# Mutating a minibinder against a GIY-YIG domain-containing protein

The starting design is a helical, 81-residue minibinder that lays its first two helices against a GIY-YIG domain-containing protein.

Target: MKGSYVLIIEMDREMEIEVGRLGPIIFKKGYYLYVGSAMNGLEARISRHLSKDKKMRWHVDYILGIGKIVDIYIKPHERVECLIAEKLSRIFDSIPKFGSSDCKCRSHLFYSRNLKQAKDTLSSLGLMRGMFLNR

Starting design: QLSEAEERRKIREEFNKGMTKLLKKGKASVLDAIRLFLYFNSSNKSAADMIKAFEKVHGIKLTPEERKEFEKYYEAAKKNQ

Computed backbone of the complex, before any changes:
Amino acid sequence: MKGSYVLIIEMDREMEIEVGRLGPIIFKKGYYLYVGSAMNGLEARISRHLSKDKKMRWHVDYILGIGKIVDIYIKPHERVECLIAEKLSRIFDSIPKFGSSDCKCRSHLFYSRNLKQAKDTLSSLGLMRGMFLNR
Amino acid sequence: QLSEAEERRKIREEFNKGMTKLLKKGKASVLDAIRLFLYFNSSNKSAADMIKAFEKVHGIKLTPEERKEFEKYYEAAKKNQ
């Protein structure tokens, strides 16, 4: 299945890490929203993000090494990651140039102190929460 | 026009079929499939019933070690609710 997605990544403490060529970045305690597209398949892409046995390839791999995925939202069959990123940039602070080397967006990583606000925002954009697929 | 619940069910089924293809091609591990299944298919069923559902969905049988990993991820997923 093709589509776009958002990972909600929890940081349980503030940490500074080297994010490839972006250099040192301070990640605050709270929630990070990572926007991606998987036009070659959501299944493989999300499985890779959930896996701990992977080579560091993308900027998101570095934050996933120190944070925890606590929720996943999807937009099936649509390539709308830049549209989602644009809308999130109006609400949340961003990490400049993060995950955007392959598109014109300024960033694909956003920060929220409030998990409920993050979830409510993603739902208001028409994204489907993964956990609700069972319910 | 599909109901919201029916749309979610169809998306879940499409996800499961996609993962089965990756498993059969050797492009995903069984552990990858367990993680994805539990993220999009978790419920209040027992771990044993969820394992049976996983095995039926993907047409595979888990080893004893893989069953232990399934149970571990299932308990973690339940806490994340």

Helix 1 runs past the target's M128, P76, M1 and E43. Helix 2 meets target I46, L50 and the strand from V70 to I72, and the following loop hydrogen-bonds to target N134. All the structures here are computer models, and every binding outcome is a prediction drawn from them.

Each step mutates the working design, the best one so far, and is compared with it.

## Y39H + S42Q

Binder Y39, on helix 2, rests on target L50, D71, I72 and M131 and hydrogen-bonds to the strand's backbone. The backbone of loop residue S42 bonds to target N134. The predicted verdict on the pair is neutral for binding, so the working design stands.

H39 hydrogen-bonds to target D71 and the I72 backbone, while Q42 only grazes target F132. A smaller ring with polar partners may be an adequate substitute for tyrosine.

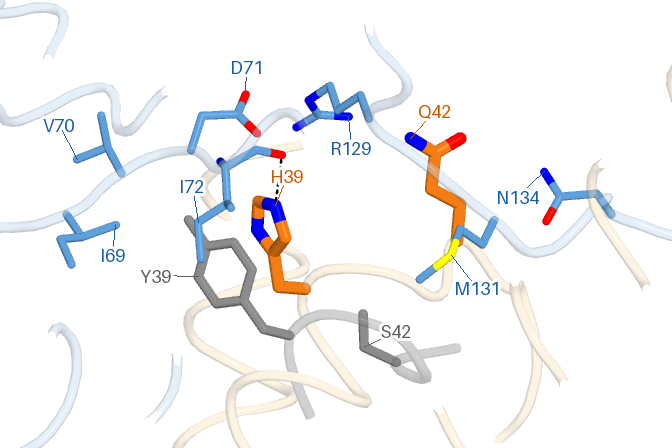
Y39H + S42Q near target D71, I72, M131 and N134, with old side chains gray, new ones orange and target residues blue. In every panel, a dashed line is a polar contact in that particular model; a bond that most other predictions lack is treated as absent in the text.

## E7Y + L22A

On helix 1, E7 touches target M128 and L22 touches target A44. Predicted binding stays put, and neither mutation is kept.

Y7 brushes target P76, and A22 has no lasting contact. Both original contacts appear dispensable.

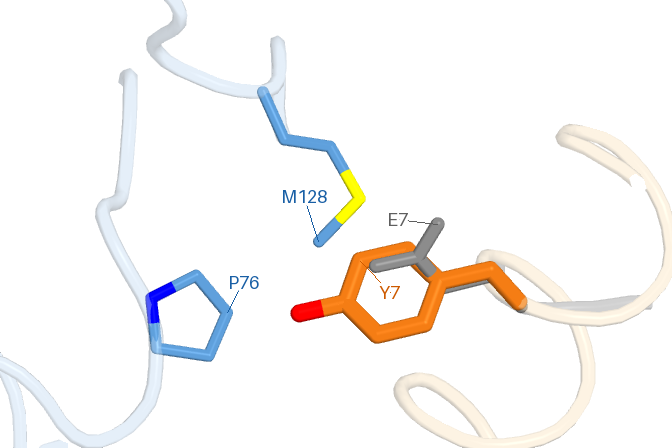
E7Y with target P76 and M128.

## L36F

L36, on helix 2, sits against E43 and I46 of a target helix. Introducing phenylalanine improves the predicted affinity, and L36F joins the working design.

F36 has the same partners. Its broader ring probably covers I46 and the nonpolar stem of E43 more fully.

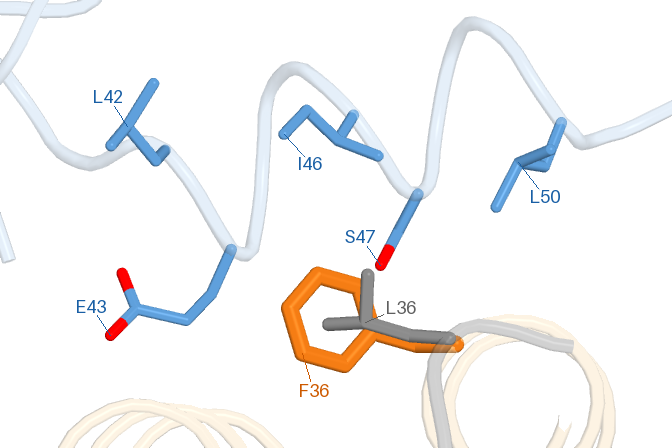
L36F with target L42, E43, I46, S47 and L50.

## R9K

R9, on helix 1, makes no consistent contact with the target. In the modeled complex, the lysine variant binds about as favorably as the working design and is not adopted.

K9 also stays clear, although binder R12 gains a hydrogen bond to target N134. Keeping the charge at a position off the interface would be expected to change little.

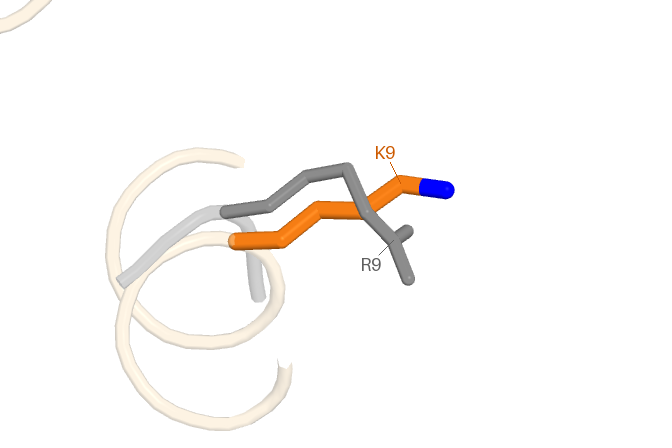
R9K, with no target residue near enough to draw.

## E14D + L22E

On helix 1, E14 leans on target M1, and L22 now lies against target E43 and A44. Under these mutations, predicted affinity goes down, and the pair is dropped.

The shorter D14 only skims target M1 and E43, while E22 retains A44. Since alanine was tolerated at 22, lost leucine packing is an unlikely explanation. Repulsion from target E43 or the shorter reach at 14 could be responsible.

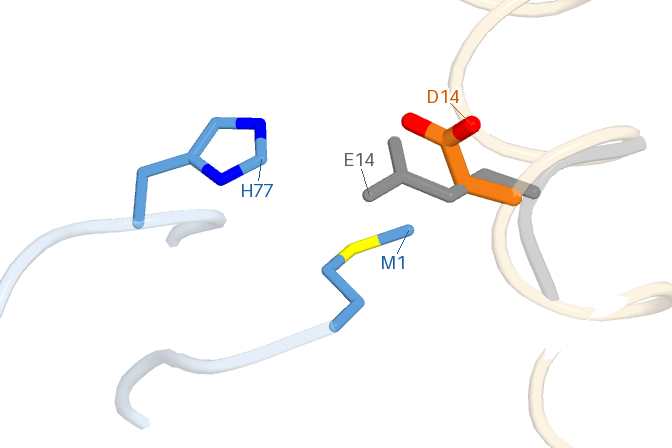
E14D with target M1 and H77.

## R12I + F40H

R12, on helix 1, has no stable partner in the working design, while F40, on helix 2, nestles against target I46 and G130. The computed verdict is strongly destabilizing for binding, and both mutations are discarded.

I12 finds no partner either, and H40 makes only glancing contact with target M131 and F132. Losing a hydrophobic anchor at 40 is the likelier cause, though neither mutation is tested alone.

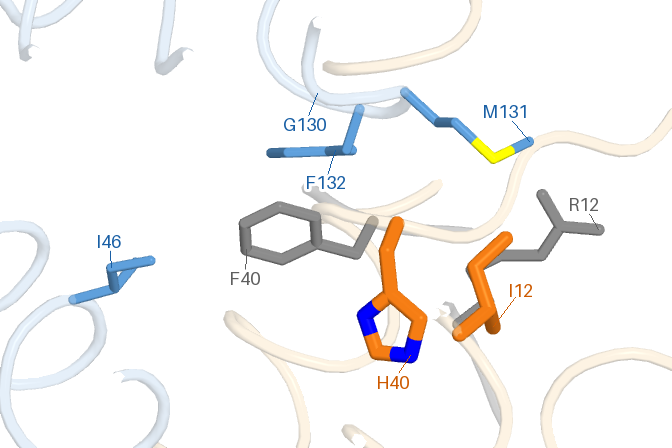
F40H + R12I with target I46, G130, M131 and F132.

## F15E

F15, on helix 1, fits among target M1, L42, E43 and I74. With glutamate there, predicted binding falls sharply, so phenylalanine stays.

The variant cannot be placed reliably on the target. Burying a negative charge in a mostly greasy patch, beside target E43, is probably too costly.

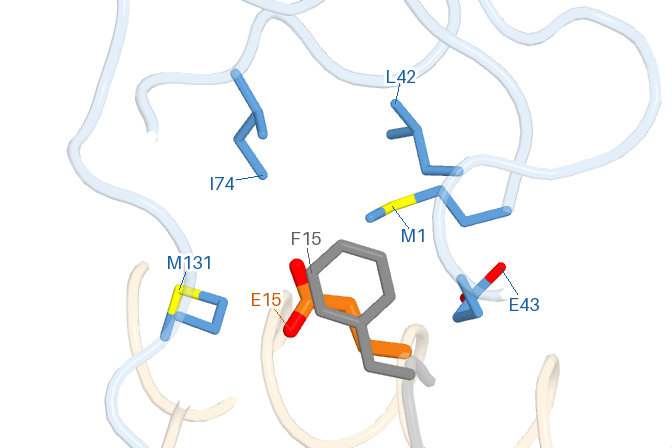
F15E with target M1, L42, E43 and I74.

## A77L

A77, on helix 4, only just reaches target L133. Putting leucine here gives a higher predicted affinity, and A77L is carried forward alongside L36F.

L77 lightly touches target M131 and L133, which hardly explains the gain. It may add some hydrophobic cover or steady the binder's fold.

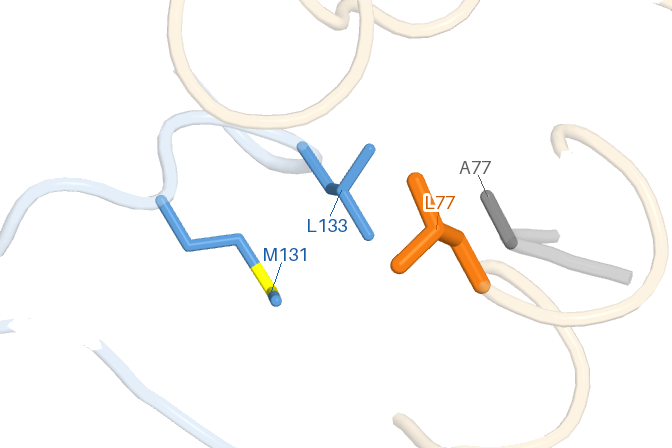
A77L with target M131 and L133.

## F36L + F40Q

On helix 2, F36 covers target E43 and I46, and F40 covers target I46 and G130. This variant is modeled to bind far less favorably than the working design and is set aside.

No dependable binding arrangement emerges. Leucine at 36 gave a well-defined interface earlier, so suspicion falls mainly on polar Q40, perhaps compounded by undoing L36F.

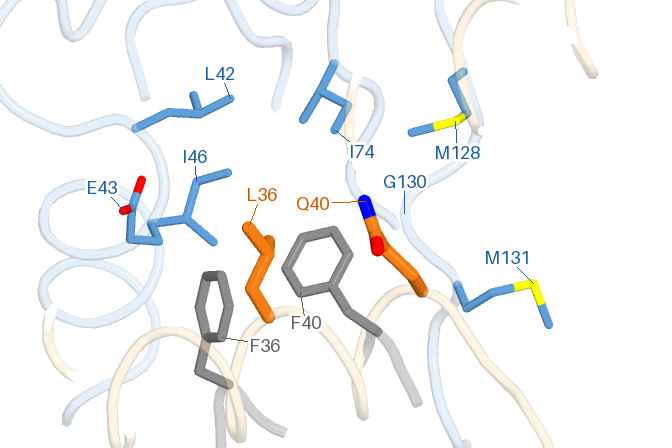
F36L + F40Q with target E43, I46, I74 and G130.

## Y39F

Y39 currently lies on target D71, I72 and M131. With its hydroxyl removed, predicted affinity holds steady, and the working design keeps tyrosine.

F39 retains those partners and adds target L50, I69 and V70, while binder F40 reaches target I72. The ring seems to matter more than the hydroxyl.

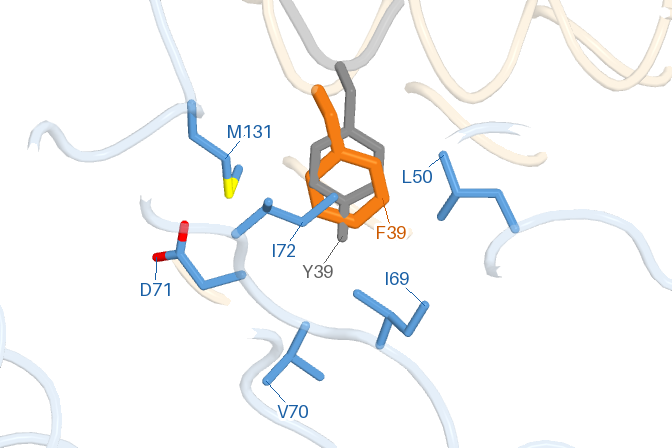
Y39F with target L50, I69 to I72, and M131.

## E14K + F36Y

E14 contacts target M1, and F36 contacts target E43 and I46. The pair is predicted to destabilize binding heavily and is not retained.

K14 still meets M1, and Y36 extends to target S47 and L50, but binder M19 and L22 lose target E43. The hydroxyl may shift how the helices sit, or the charge reversal may hurt. New contacts elsewhere, including binder D32 with target S51, evidently do not compensate.

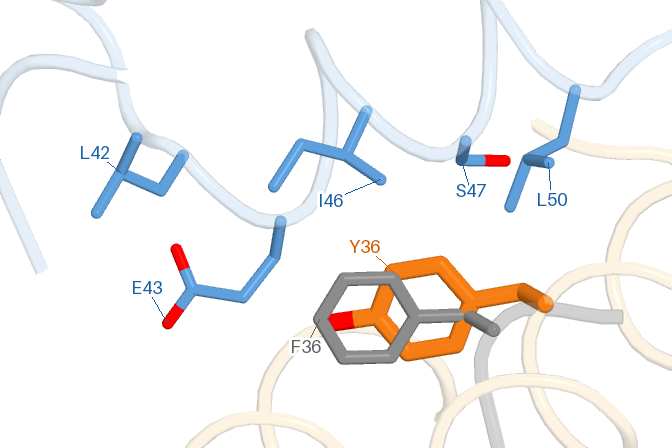
F36Y with target E43, I46, S47 and L50.

## F15Y + Y39D

F15 occupies the patch formed by target M1, L42, E43 and I74, while Y39 covers target D71, I72 and M131. Predicted binding drops steeply, leaving the working design unchanged.

The model offers no trustworthy placement. A hydroxyl in the greasy patch and an acid near target D71 are both plausible liabilities, and this step cannot separate them.

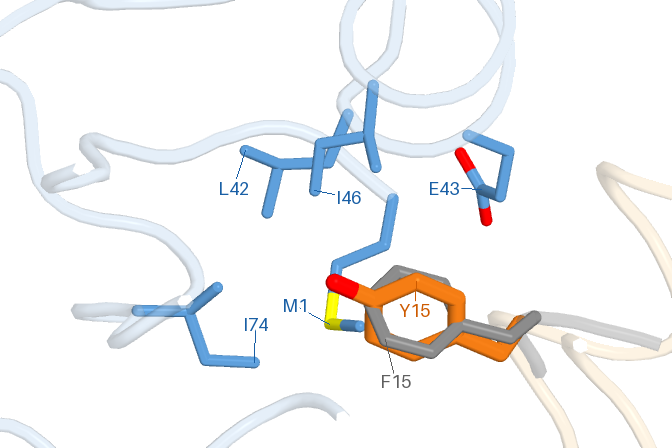
F15Y with target M1, L42, E43, I46 and I74.

## M19Q + F36A

M19, on helix 1, touches target E43, which F36 also covers along with I46. Introduced together, the mutations severely compromise predicted affinity and are left behind.

Q19 hydrogen-bonds to target S47 and the E43 backbone, but A36 scarcely reaches S47 and L50. Binder F15 also loses target L42 and I74. The new hydrogen bonds probably cannot make up for the missing ring.

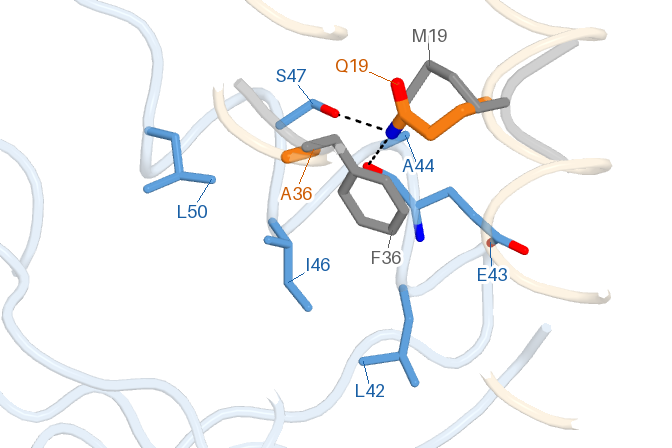
F36A + M19Q with target E43, I46, S47 and L50.

## F15L + S42L

F15 rests on target M1, L42, E43 and I74, and binder S42 now touches target L133. In the models, this variant binds more favorably, and both leucines join L36F and A77L in the working design.

L15 keeps target M1 and E43, and the binder's new L42 settles on target M131. Binder R12 gains contact with target L133 and N134, and D32 bonds to target S51. Position 15 apparently accepts a smaller nonpolar residue, and 42 may add hydrophobic cover, but the credit cannot be divided.

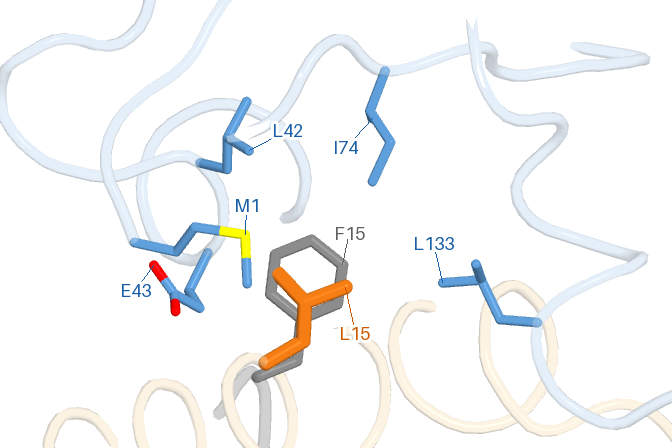
F15L with target M1, L42, E43, I74 and L133.

## N41K + Q81N

The backbone of loop residue N41 hydrogen-bonds to target N134, and terminal Q81 brushes target R129 and M131. Under this pair, computed affinity plunges, so neither is kept.

N81 bonds to target R129 and R135, but K41 loses the N134 bond and only grazes target F132. Binder I11 and R12 also let go of target L133. Asparagine may support a loop shape that holds the target's tail in place.

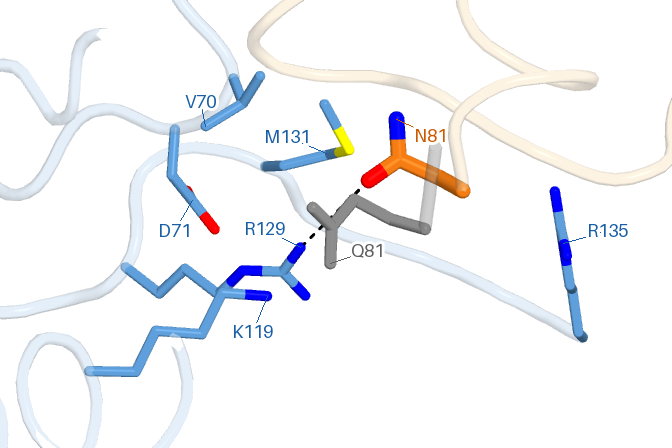
Q81N with target R129, M131 and R135.

## R8I + Q81Y

R8, on helix 1, hydrogen-bonds to the backbone of target F132 and R135 and lies against L133. Q81 has only light contact with target R129 and M131. The predicted effect on binding is strongly destabilizing, and the pair is rejected.

Y81 meets target L133, but I8 only skims M128 and F132, and binder R12 loses target N134. Isoleucine cannot replace arginine's hydrogen bonds, which probably loosens the tail, though Y81 may contribute.

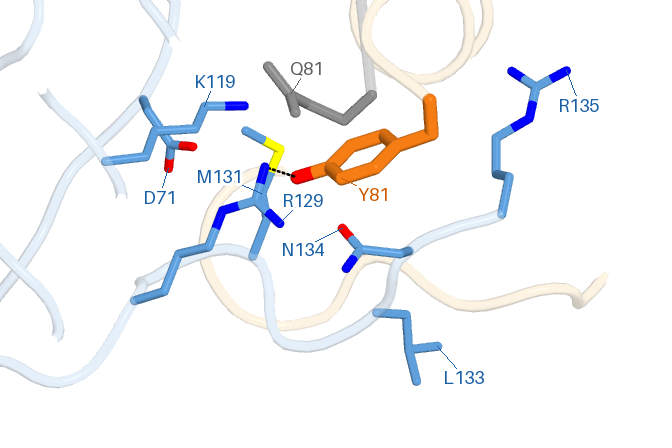
Q81Y with target R129, M131, L133, N134 and R135.

## Y39D

Y39, still against target D71, I72 and M131, now becomes aspartate on its own. Predicted binding goes far down, and tyrosine stays.

D39 touches target I72 and forms a backbone-to-backbone hydrogen bond with M131. Histidine and phenylalanine were tolerated, so the likely problem is losing the ring, adding negative charge near target D71, or both. This mutation could also account for much of the loss with F15Y + Y39D.

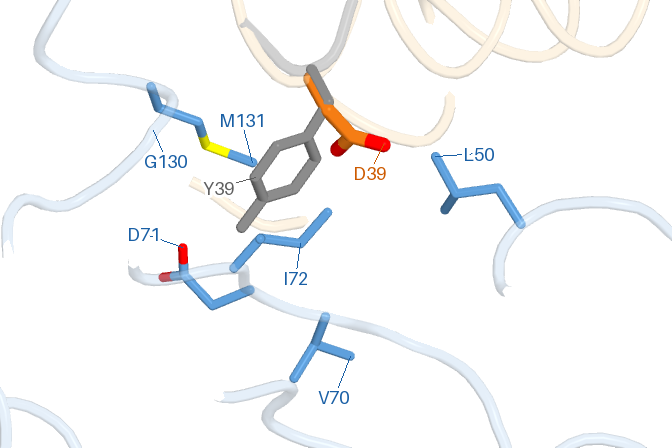
Y39D with target L50, D71, I72 and M131.

## R35N + Y39E

On helix 2, R35 touches target L50, and Y39 touches target D71, I72 and M131. The pair lowers predicted affinity and is not adopted.

N35 keeps L50, while E39 contacts target L50 and I72 and makes the same backbone bond to M131. Glutamate's longer stem may recover some packing, which would fit a milder loss than with aspartate, but R35N clouds the comparison.

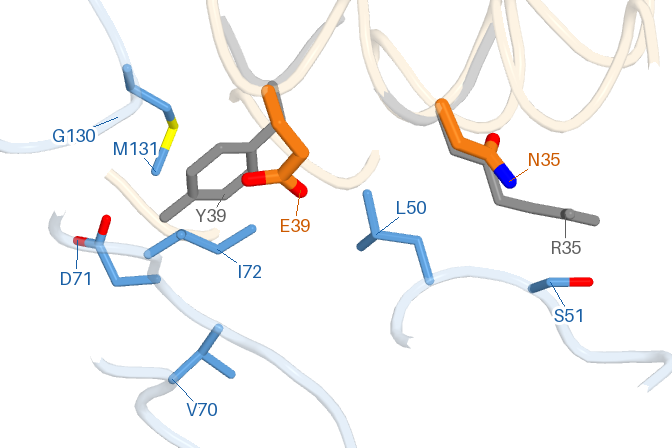
Y39E + R35N with target L50, S51, D71, I72 and M131.

## The resulting design

The best design overall carries F15L + L36F + S42L + A77L. It is predicted to bind far better than the start, with a confidently modeled interface.

Final design: QLSEAEERRKIREELNKGMTKLLKKGKASVLDAIRFFLYFNLSNKSAADMIKAFEKVHGIKLTPEERKEFEKYYEALKKNQ

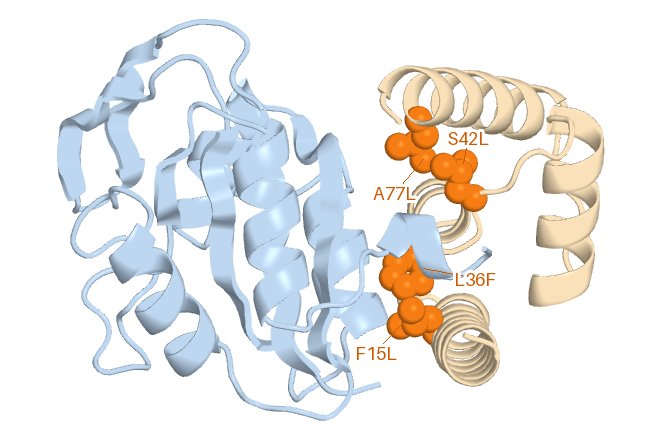
The whole final complex, with the target pale blue, the binder pale orange and side chains that differ from the start as orange spheres.

## What this target wants

The predictions favor a hydrophobic center, with phenylalanines at binder positions 36 and 40 over target I46 and a nonpolar residue at 15 beside target M1 and E43. At 39, they favor a ring against target D71 and I72, whether tyrosine, phenylalanine or histidine. Leucine at 77 helps, and leucine at 42 does well in combination with L15.

Along the target's tail, the models favor keeping the hydrogen bonds from binder R8, R12 and N41, although that evidence comes from paired mutations. Binder positions 7 and 9 look more forgiving.

The predictions argue against acids at 15 or 39 and, less directly, against polar residues at 40 or alanine or tyrosine at 36. Extra hydrogen bonds appear in several weaker variants, so they seem a poor trade for hydrophobic packing at the center.